# Mutating a minibinder against a bacterial SAM-dependent methyltransferase

The target is a bacterial SAM-dependent methyltransferase.

Target sequence: MYSNELDRWNQRYSSSEYFFGQQPNEFLRSQSYRLRPGQKVLAIADGEGRNGVWLASLGLDVLSIDISPIALEKAQRLAASQGVTITTEVADLATWDWAVERFDCVVAIFIQFAGSDLRTHIFEQIQASLKTGGLLLLQGYTPKQLEFKTGGPPYIENMYTAQLLQESFHNMEILHLVEHDAILSEGVGHNGMSALVDLVCRK

Starting binder sequence: MSEDEEEFVEEFIEDAERILRRLDRIKERIANEPDPRIYERIKRDLRRIQDPLAALNFFLWRLLGELRRQ

Backbone model:
């Protein structure tokens, strides 16, 4: 399953076009006021760099990680085209050596390729990698998304509920937790009516 | 620049962030709007306020950093 996911993503990224577009996620854009120039940001599964490159344009110190080296090459080209610098690293989140207390912010936008076991690991590592006072900015699909077919994996196990997020991050301060249906226009992969949950937590 | 200027910039940051949080609360209150066209239109209108204020706030943080280095 995991190697099949990598092959699928590499094929999607092989085109000169950006599969998820070149603009930042709208939730991330709306929450950026919480960040300050010079802060260290981890962008998880950033793919072609639409979020990491935009964060770098704000003056943030960005590490973008993804399992696809093809996607990260495109992220570097996007960064160069916009005159900004990002650091990239090819990473398998199941085995990646996560930092401890290193990041001012972790950005986790649509990382629901992870089923419950991998998700538990990722959520624990996110918390450990944040500095005290650091922020998690997370958006994902709720179970209602399975009715829309406009993006995300087809498995209810991979969906986020408000309860799951509250339990997973109970040791952090929840600053923002909102479920809503919205129309996304974020490349071909996230396009149309979507059932979303937005989360901002502070360690 | 003086310590008074640092405090002045800090006050603008506090005001801007308070307004930005208030915009978030408004978006949350309308999240249950049953007509998606109305929801999307209101969000777009709020974004037109939010985006320039967030850009100003980010600039104020850069300015504060420069003042503190002096």

All structures and binding effects below are computed predictions that only experiments could confirm.

## 1. D24N and R47K

What happens when the starting binder takes D24N in helix 1 and R47K in helix 2?

Result: The modelled interface deteriorates sharply. In the parent sequence, binder Asp24 hydrogen-bonds to target Gln31 and Tyr33 and forms a salt bridge with Arg34, while binder Arg47 pairs with target Glu26. The variant cannot be placed reliably on the target, so its contacts are unknown. Disturbing both charge pairs may be the cause. The parent sequence stays.

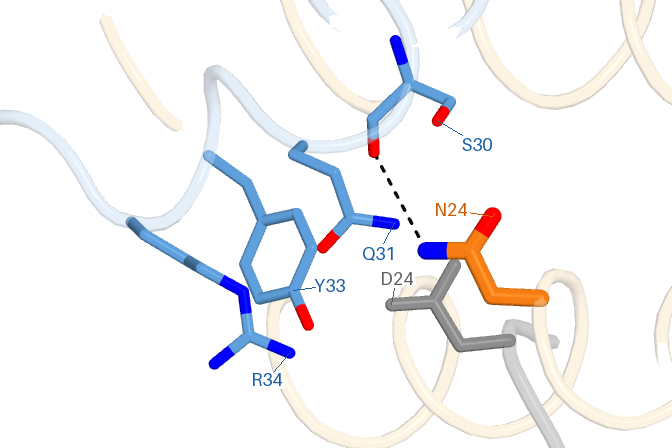
D24N is shown with the old side chain in gray, the new one in orange, and target Ser30, Gln31, Tyr33 and Arg34 in blue. These views use one predicted model apiece and draw its polar contacts as dashes; the discussion ignores those that don't recur across predictions.

## 2. D24N, K27R and Q50E

How does D24N fare alongside K27R in helix 1 and Q50E in helix 2?

Result: The modelled interface is essentially unchanged. Binder Asn24 keeps the hydrogen bonds to target Gln31 and Tyr33 but, being neutral, loses the salt bridge to Arg34. Binder Arg27 pairs with target Glu26, and binder Glu50 trades glutamine's hydrogen bond to the target Ser30 backbone for a salt bridge with Arg29. Gains and losses plausibly cancel, and nothing is carried forward.

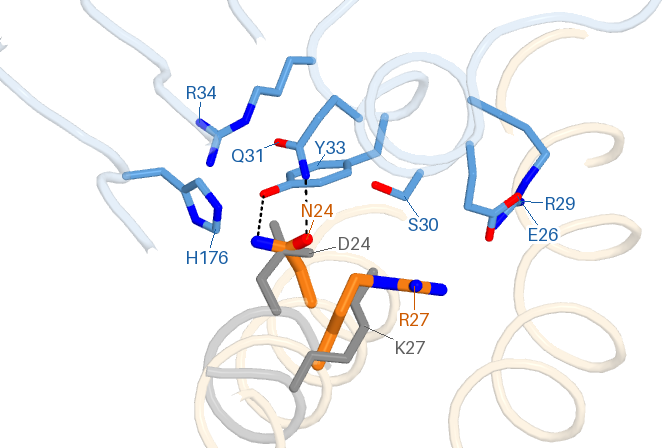
D24N and K27R appear with target Glu26, Arg29, Gln31, Tyr33 and Arg34.

## 3. D24E, E28Y and E40L

What follows from D24E and E28Y in helix 1, with E40L in helix 2?

Result: The modelled interface deteriorates. Binder Glu24 retains the negative charge yet loses the salt bridge to target Arg34. Binder Tyr28 reaches beyond target Val178 to hydrogen-bond with His176 and Asp198, but binder Leu40 cannot make glutamate's hydrogen bond to the target Ile183 backbone. Binder Pro36 and Tyr39 also leave target Met193 and His180, respectively. These losses seem to outweigh the additions, and the variant is dropped.

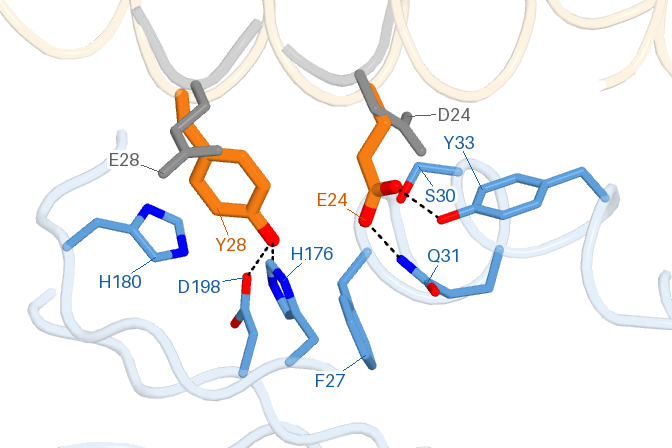
D24E and E28Y are shown near target Gln31, Tyr33, His176 and Asp198, with the old binder overlaid on the new pose.

## 4. D24N and E28T

What does pairing D24N with E28T do?

Result: A large deterioration of the modelled interface follows. Binder Asn24 now bonds to the target Ser30 backbone in place of Gln31, Tyr33 and Arg34, while binder Gln50 loses its hold on that serine. Binder Thr28 still rests against target Val178, so position 24 is the likelier cause, although the mutations are not separated here. Neither is kept.

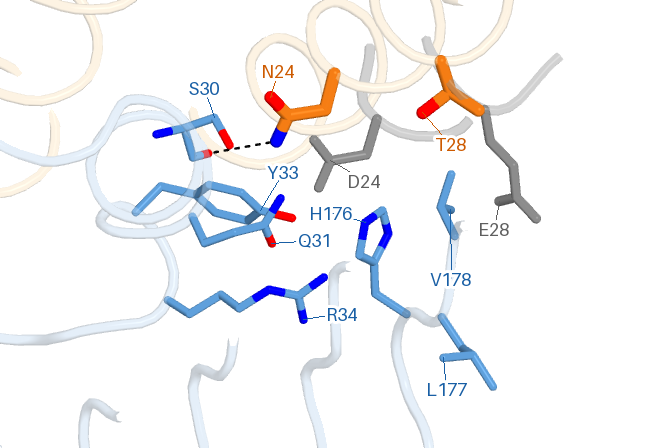
D24N and E28T are drawn with target Ser30, Gln31, Tyr33, Arg34 and Val178.

## 5. E17A, D51E and F58V

How does the binder respond to E17A in helix 1, plus D51E and F58V in helix 2?

Result: The modelled interface deteriorates greatly. Binder Phe58 lies against target Leu35, Arg36, Pro37 and Leu58, whereas the smaller valine reaches only the last of these. Binder Glu51 brings its negative charge near target Glu26, and binder Ala17 settles against target Tyr33. Lost packing and charge repulsion could both contribute. The parent sequence is retained.

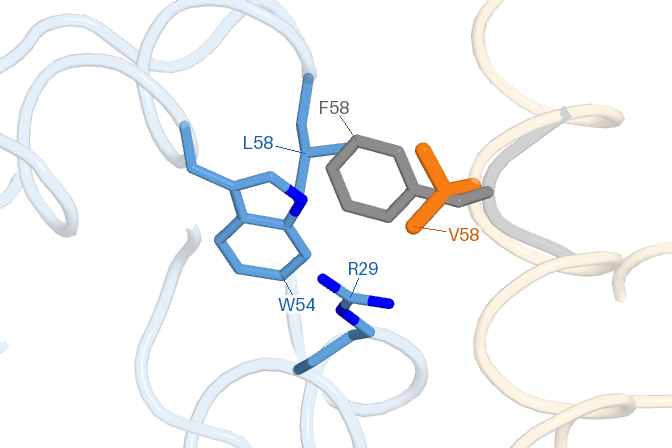
F58V is shown with target Arg29, Trp54 and Leu58, with the old binder superimposed on the new pose.

## 6. D24S and D51I

What if two binder aspartates are replaced, through D24S and D51I?

Result: The modelled interface deteriorates severely, and no dependable binding arrangement emerges. Binder Asp51 only grazes target Arg29 in the parent sequence, while binder Asp24 anchors a polar network. A short, uncharged serine probably cannot sustain that network, but there are no reliable new contacts to check this against. Both mutations are discarded.

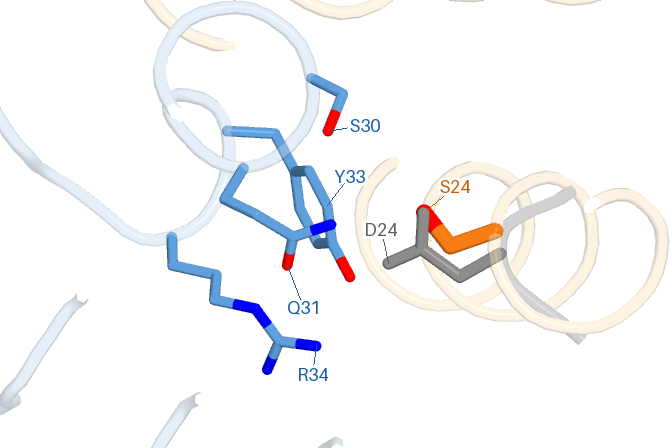
D24S appears beside target Ser30, Gln31, Tyr33 and Arg34, with the variant overlaid on the earlier design's pose.

## 7. R47K, F58L and W61Y

What comes of R47K, F58L and W61Y, all in helix 2?

Result: The modelled interface deteriorates markedly. Binder Lys47 touches target Glu26 without arginine's salt bridge, and binder Leu58 keeps only target Pro37 from the patch that phenylalanine covers. Binder Tyr61 preserves tryptophan's contacts with target Arg36 and Pro37 and adds a hydrogen bond to the former. Even chemically similar residues can evidently differ too much in shape. The parent sequence stands.

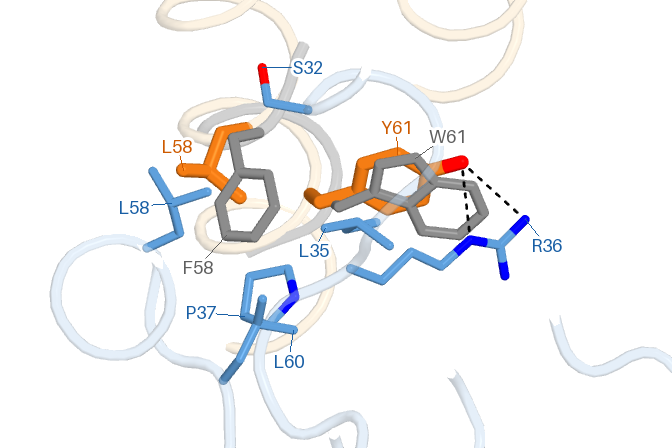
F58L and W61Y are shown with target Leu35, Arg36, Pro37 and Leu58.

## 8. Q50Y and D51Y

What is the effect of neighbouring tyrosines, introduced by Q50Y and D51Y?

Result: The modelled interface deteriorates steeply. Binder Gln50 originally hydrogen-bonds to the target Ser30 backbone, with binder Asp51 close to target Arg29. Two bulky rings may crowd this polar spot, though the variant has no trustworthy placement to confirm it. Neither tyrosine is kept.

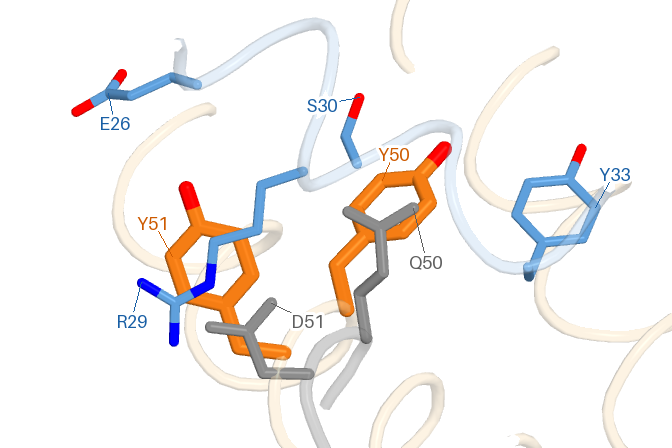
Q50Y and D51Y appear with target Glu26, Arg29, Ser30 and Tyr33.

## 9. K27R and Q50E

How do K27R and Q50E perform when binder Asp24 is left in place?

Result: The modelled interface improves. Binder Glu50 again exchanges the bond to target Ser30 for a salt bridge with Arg29. Binder Arg27, replacing a lysine that brushes target Ser30, sits near the like charge of that same Arg29, so the new salt bridge is the more plausible benefit, though it is not isolated. Variant 2 differs only by D24N and shows no improvement, which supports keeping the aspartate. This variant becomes the parent sequence.

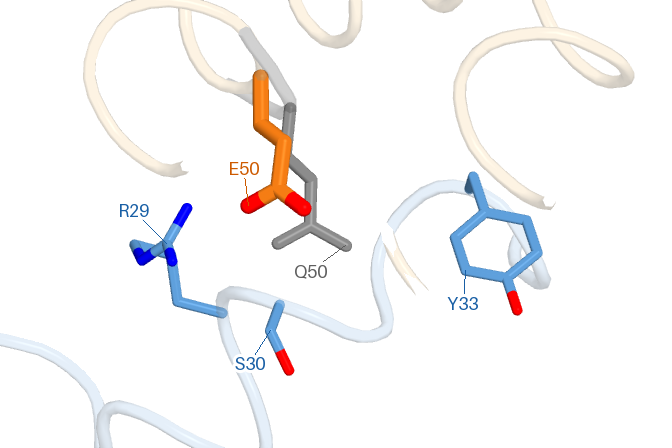
Q50E is drawn with target Arg29, Ser30 and Tyr33.

## 10. D24E, A31V and Y39H

What do D24E and A31V in helix 1 and Y39H in helix 2 do to the new parent sequence?

Result: They make the modelled interface deteriorate sharply. Binder Glu24 again misses the salt bridge to target Arg34, suggesting that length matters as well as charge. Binder Val31 meets target His180, but binder His39 gives up tyrosine's hydrogen bond to that residue and lies against target Ala182. Binder Glu40 also loses its bond to the target Ile183 backbone. The variant is set aside.

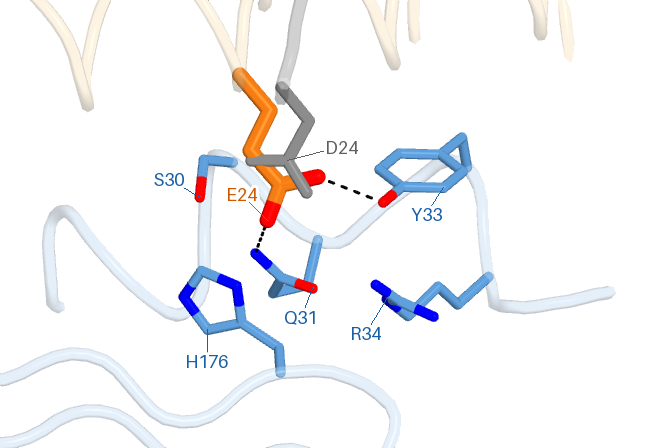
D24E is shown among target Ser30, Gln31, Tyr33, Arg34 and His176.

## 11. E17I, E28T and R62N

What happens with E17I and E28T in helix 1 and R62N in helix 2?

Result: The modelled interface improves, for reasons the contacts do not reveal. Binder Ile17 and Asn62 only skim target Tyr33 and Pro37, respectively, much like their predecessors. Binder Thr28 holds target Val178 but drops glutamate's contact with His176. Its presence here suggests that E28T is not the main problem in variant 4. All three mutations join the parent sequence.

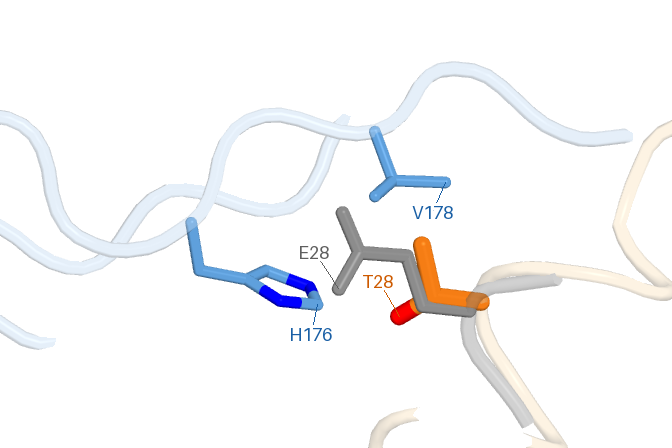
E28T appears next to target His176 and Val178.

## 12. D51A and N57V

How do the nonpolar replacements D51A and N57V in helix 2 turn out?

Result: The modelled interface deteriorates. Binder Ala51 stays in marginal contact with target Arg29, binder Val57 loses asparagine's faint contact with target Tyr33, and binder Asn62 gains a hydrogen bond to the target Leu58 backbone. These small shifts leave the outcome unexplained. The parent sequence is unchanged.

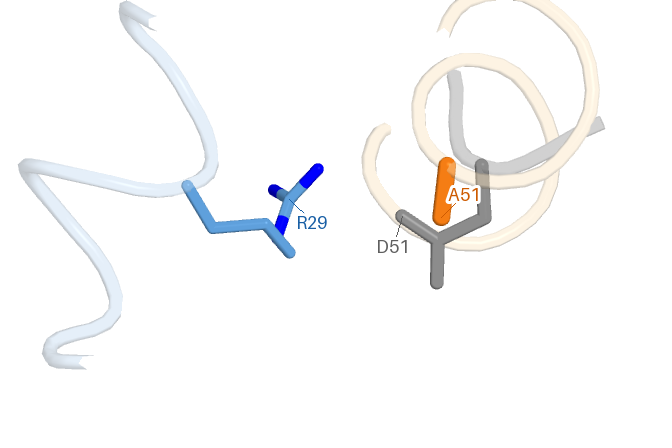
D51A is shown beside target Arg29.

## 13. E40Q and F58Y

What results from the small chemical changes E40Q and F58Y?

Result: Together they cause the modelled interface to deteriorate. Binder Gln40 preserves the hydrogen bond to the target Ile183 backbone. Binder Tyr58 keeps most of phenylalanine's packing and adds hydrogen bonds to the backbone of target Ser32 and Leu35. No clear cause is visible, although stripping water from the hydroxyl or removing the charge at binder position 40 might carry a cost. Neither mutation is adopted.

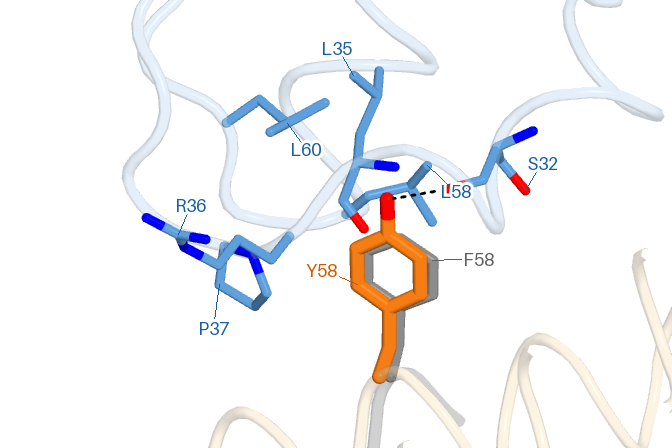
F58Y is drawn with target Ser32, Leu35, Arg36, Pro37 and Leu58.

## 14. R21V and R27N

What if R21V and R27N remove two arginines from helix 1?

Result: The modelled interface deteriorates substantially. Binder Val21 still lies against target Tyr33, binder Asn27 loses a glancing contact with target Ser30, and binder Tyr39 no longer nestles against target His180. Such modest changes hardly account for so large an effect; the loss of two positive charges may play a part. Both arginines stay.

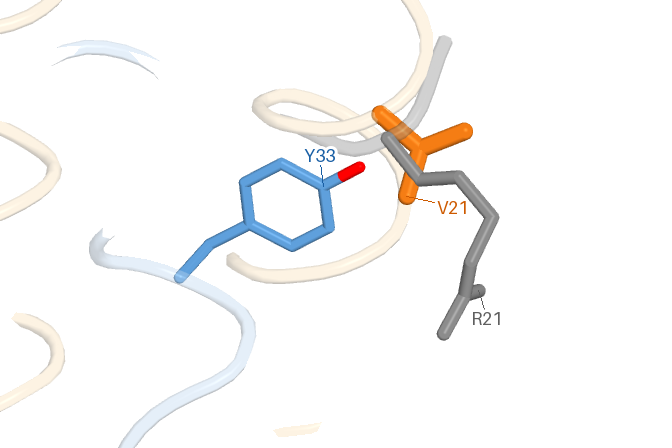
R21V appears alongside target Tyr33.

## 15. A31N and R47K

How does R47K behave in combination with A31N?

Result: The modelled interface deteriorates. This time binder Lys47 maintains the salt bridge to target Glu26. Binder Asn31 presses against target His180, which alanine scarcely reaches, while binder Tyr39 loses that histidine and binder Glu40 loses its bond to target Ile183. The larger residue at binder position 31 may displace the tyrosine. The variant is not carried forward.

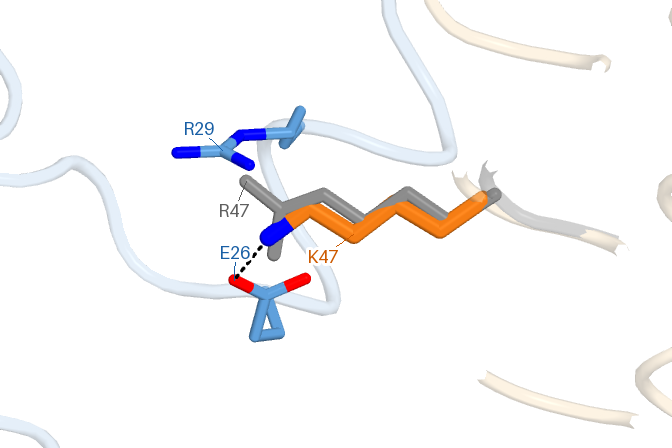
R47K is shown with target Glu26 and Arg29.

## 16. A31L, Y39H and F58S

What is the combined effect of A31L, Y39H and F58S?

Result: The modelled interface deteriorates heavily. Binder Leu31 contacts target Val178 and His180, while binder His39 again shifts to target Ala182. Binder Ser58 vacates nearly the whole patch covered by phenylalanine, and binder Asp24 loses its salt bridge to target Arg34. Any of these losses could contribute, and the parent sequence remains.

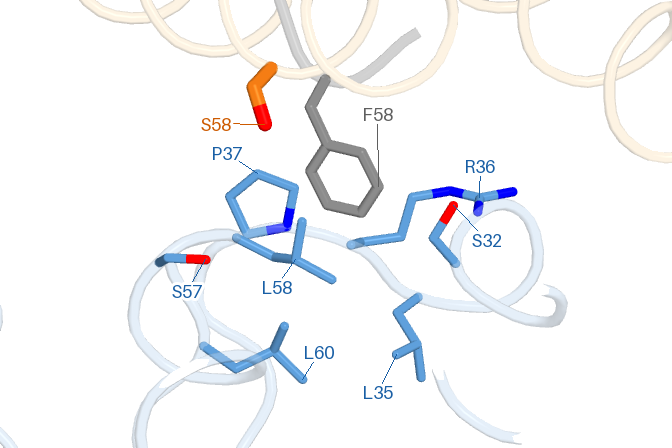
F58S appears with target Ser32, Leu35, Arg36, Pro37 and Leu58.

## The final design and what the predictions favor

The best design is variant 11, which carries E17I, K27R, E28T, Q50E and R62N. Its modelled interface is predicted with confidence and is greatly improved over the start.

Final binder sequence: MSEDEEEFVEEFIEDAIRILRRLDRIRTRIANEPDPRIYERIKRDLRRIEDPLAALNFFLWNLLGELRRQ

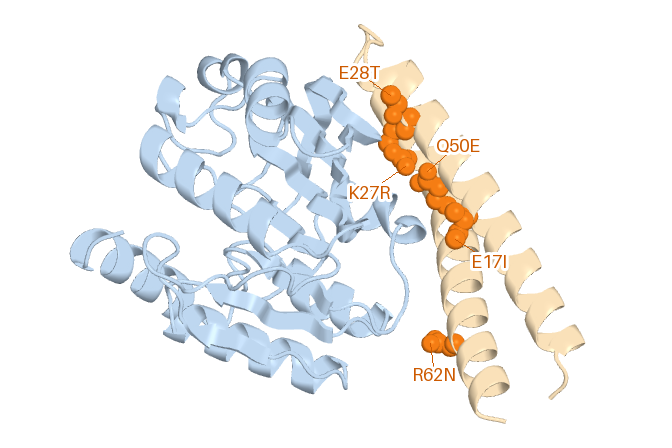
The whole final complex is shown with the target in pale blue, the binder in pale orange, and side chains that differ from the start as orange spheres.

On binder helix 1, the predictions favor Asp24, whose short acidic side chain links target Gln31, Tyr33 and Arg34. Binder Leu20 and Arg21 supply packing against target Tyr33, and a compact Thr28 suffices against target Val178.

On helix 2, they favor Phe58 and Trp61 as broad aromatic surfaces over target Arg36 and Pro37, and binder Arg47 as a positive partner for target Glu26. Binder Tyr39 and Glu40 provide hydrogen bonds to target His180 and the Ile183 backbone, with binder Pro36 against target Met193. Binder Arg27 and Glu50 are favored as a pair, although the salt bridge to target Arg29 is not among the final model's main contacts.

The predictions disfavor variants that replace binder Asp24 or Phe58, enlarge Ala31, put histidine at position 39, or place tyrosines at 50 and 51. Most of this evidence comes from combined mutations, but the pattern favors preserving the polar anchors and aromatic packing while adjusting the residues around them.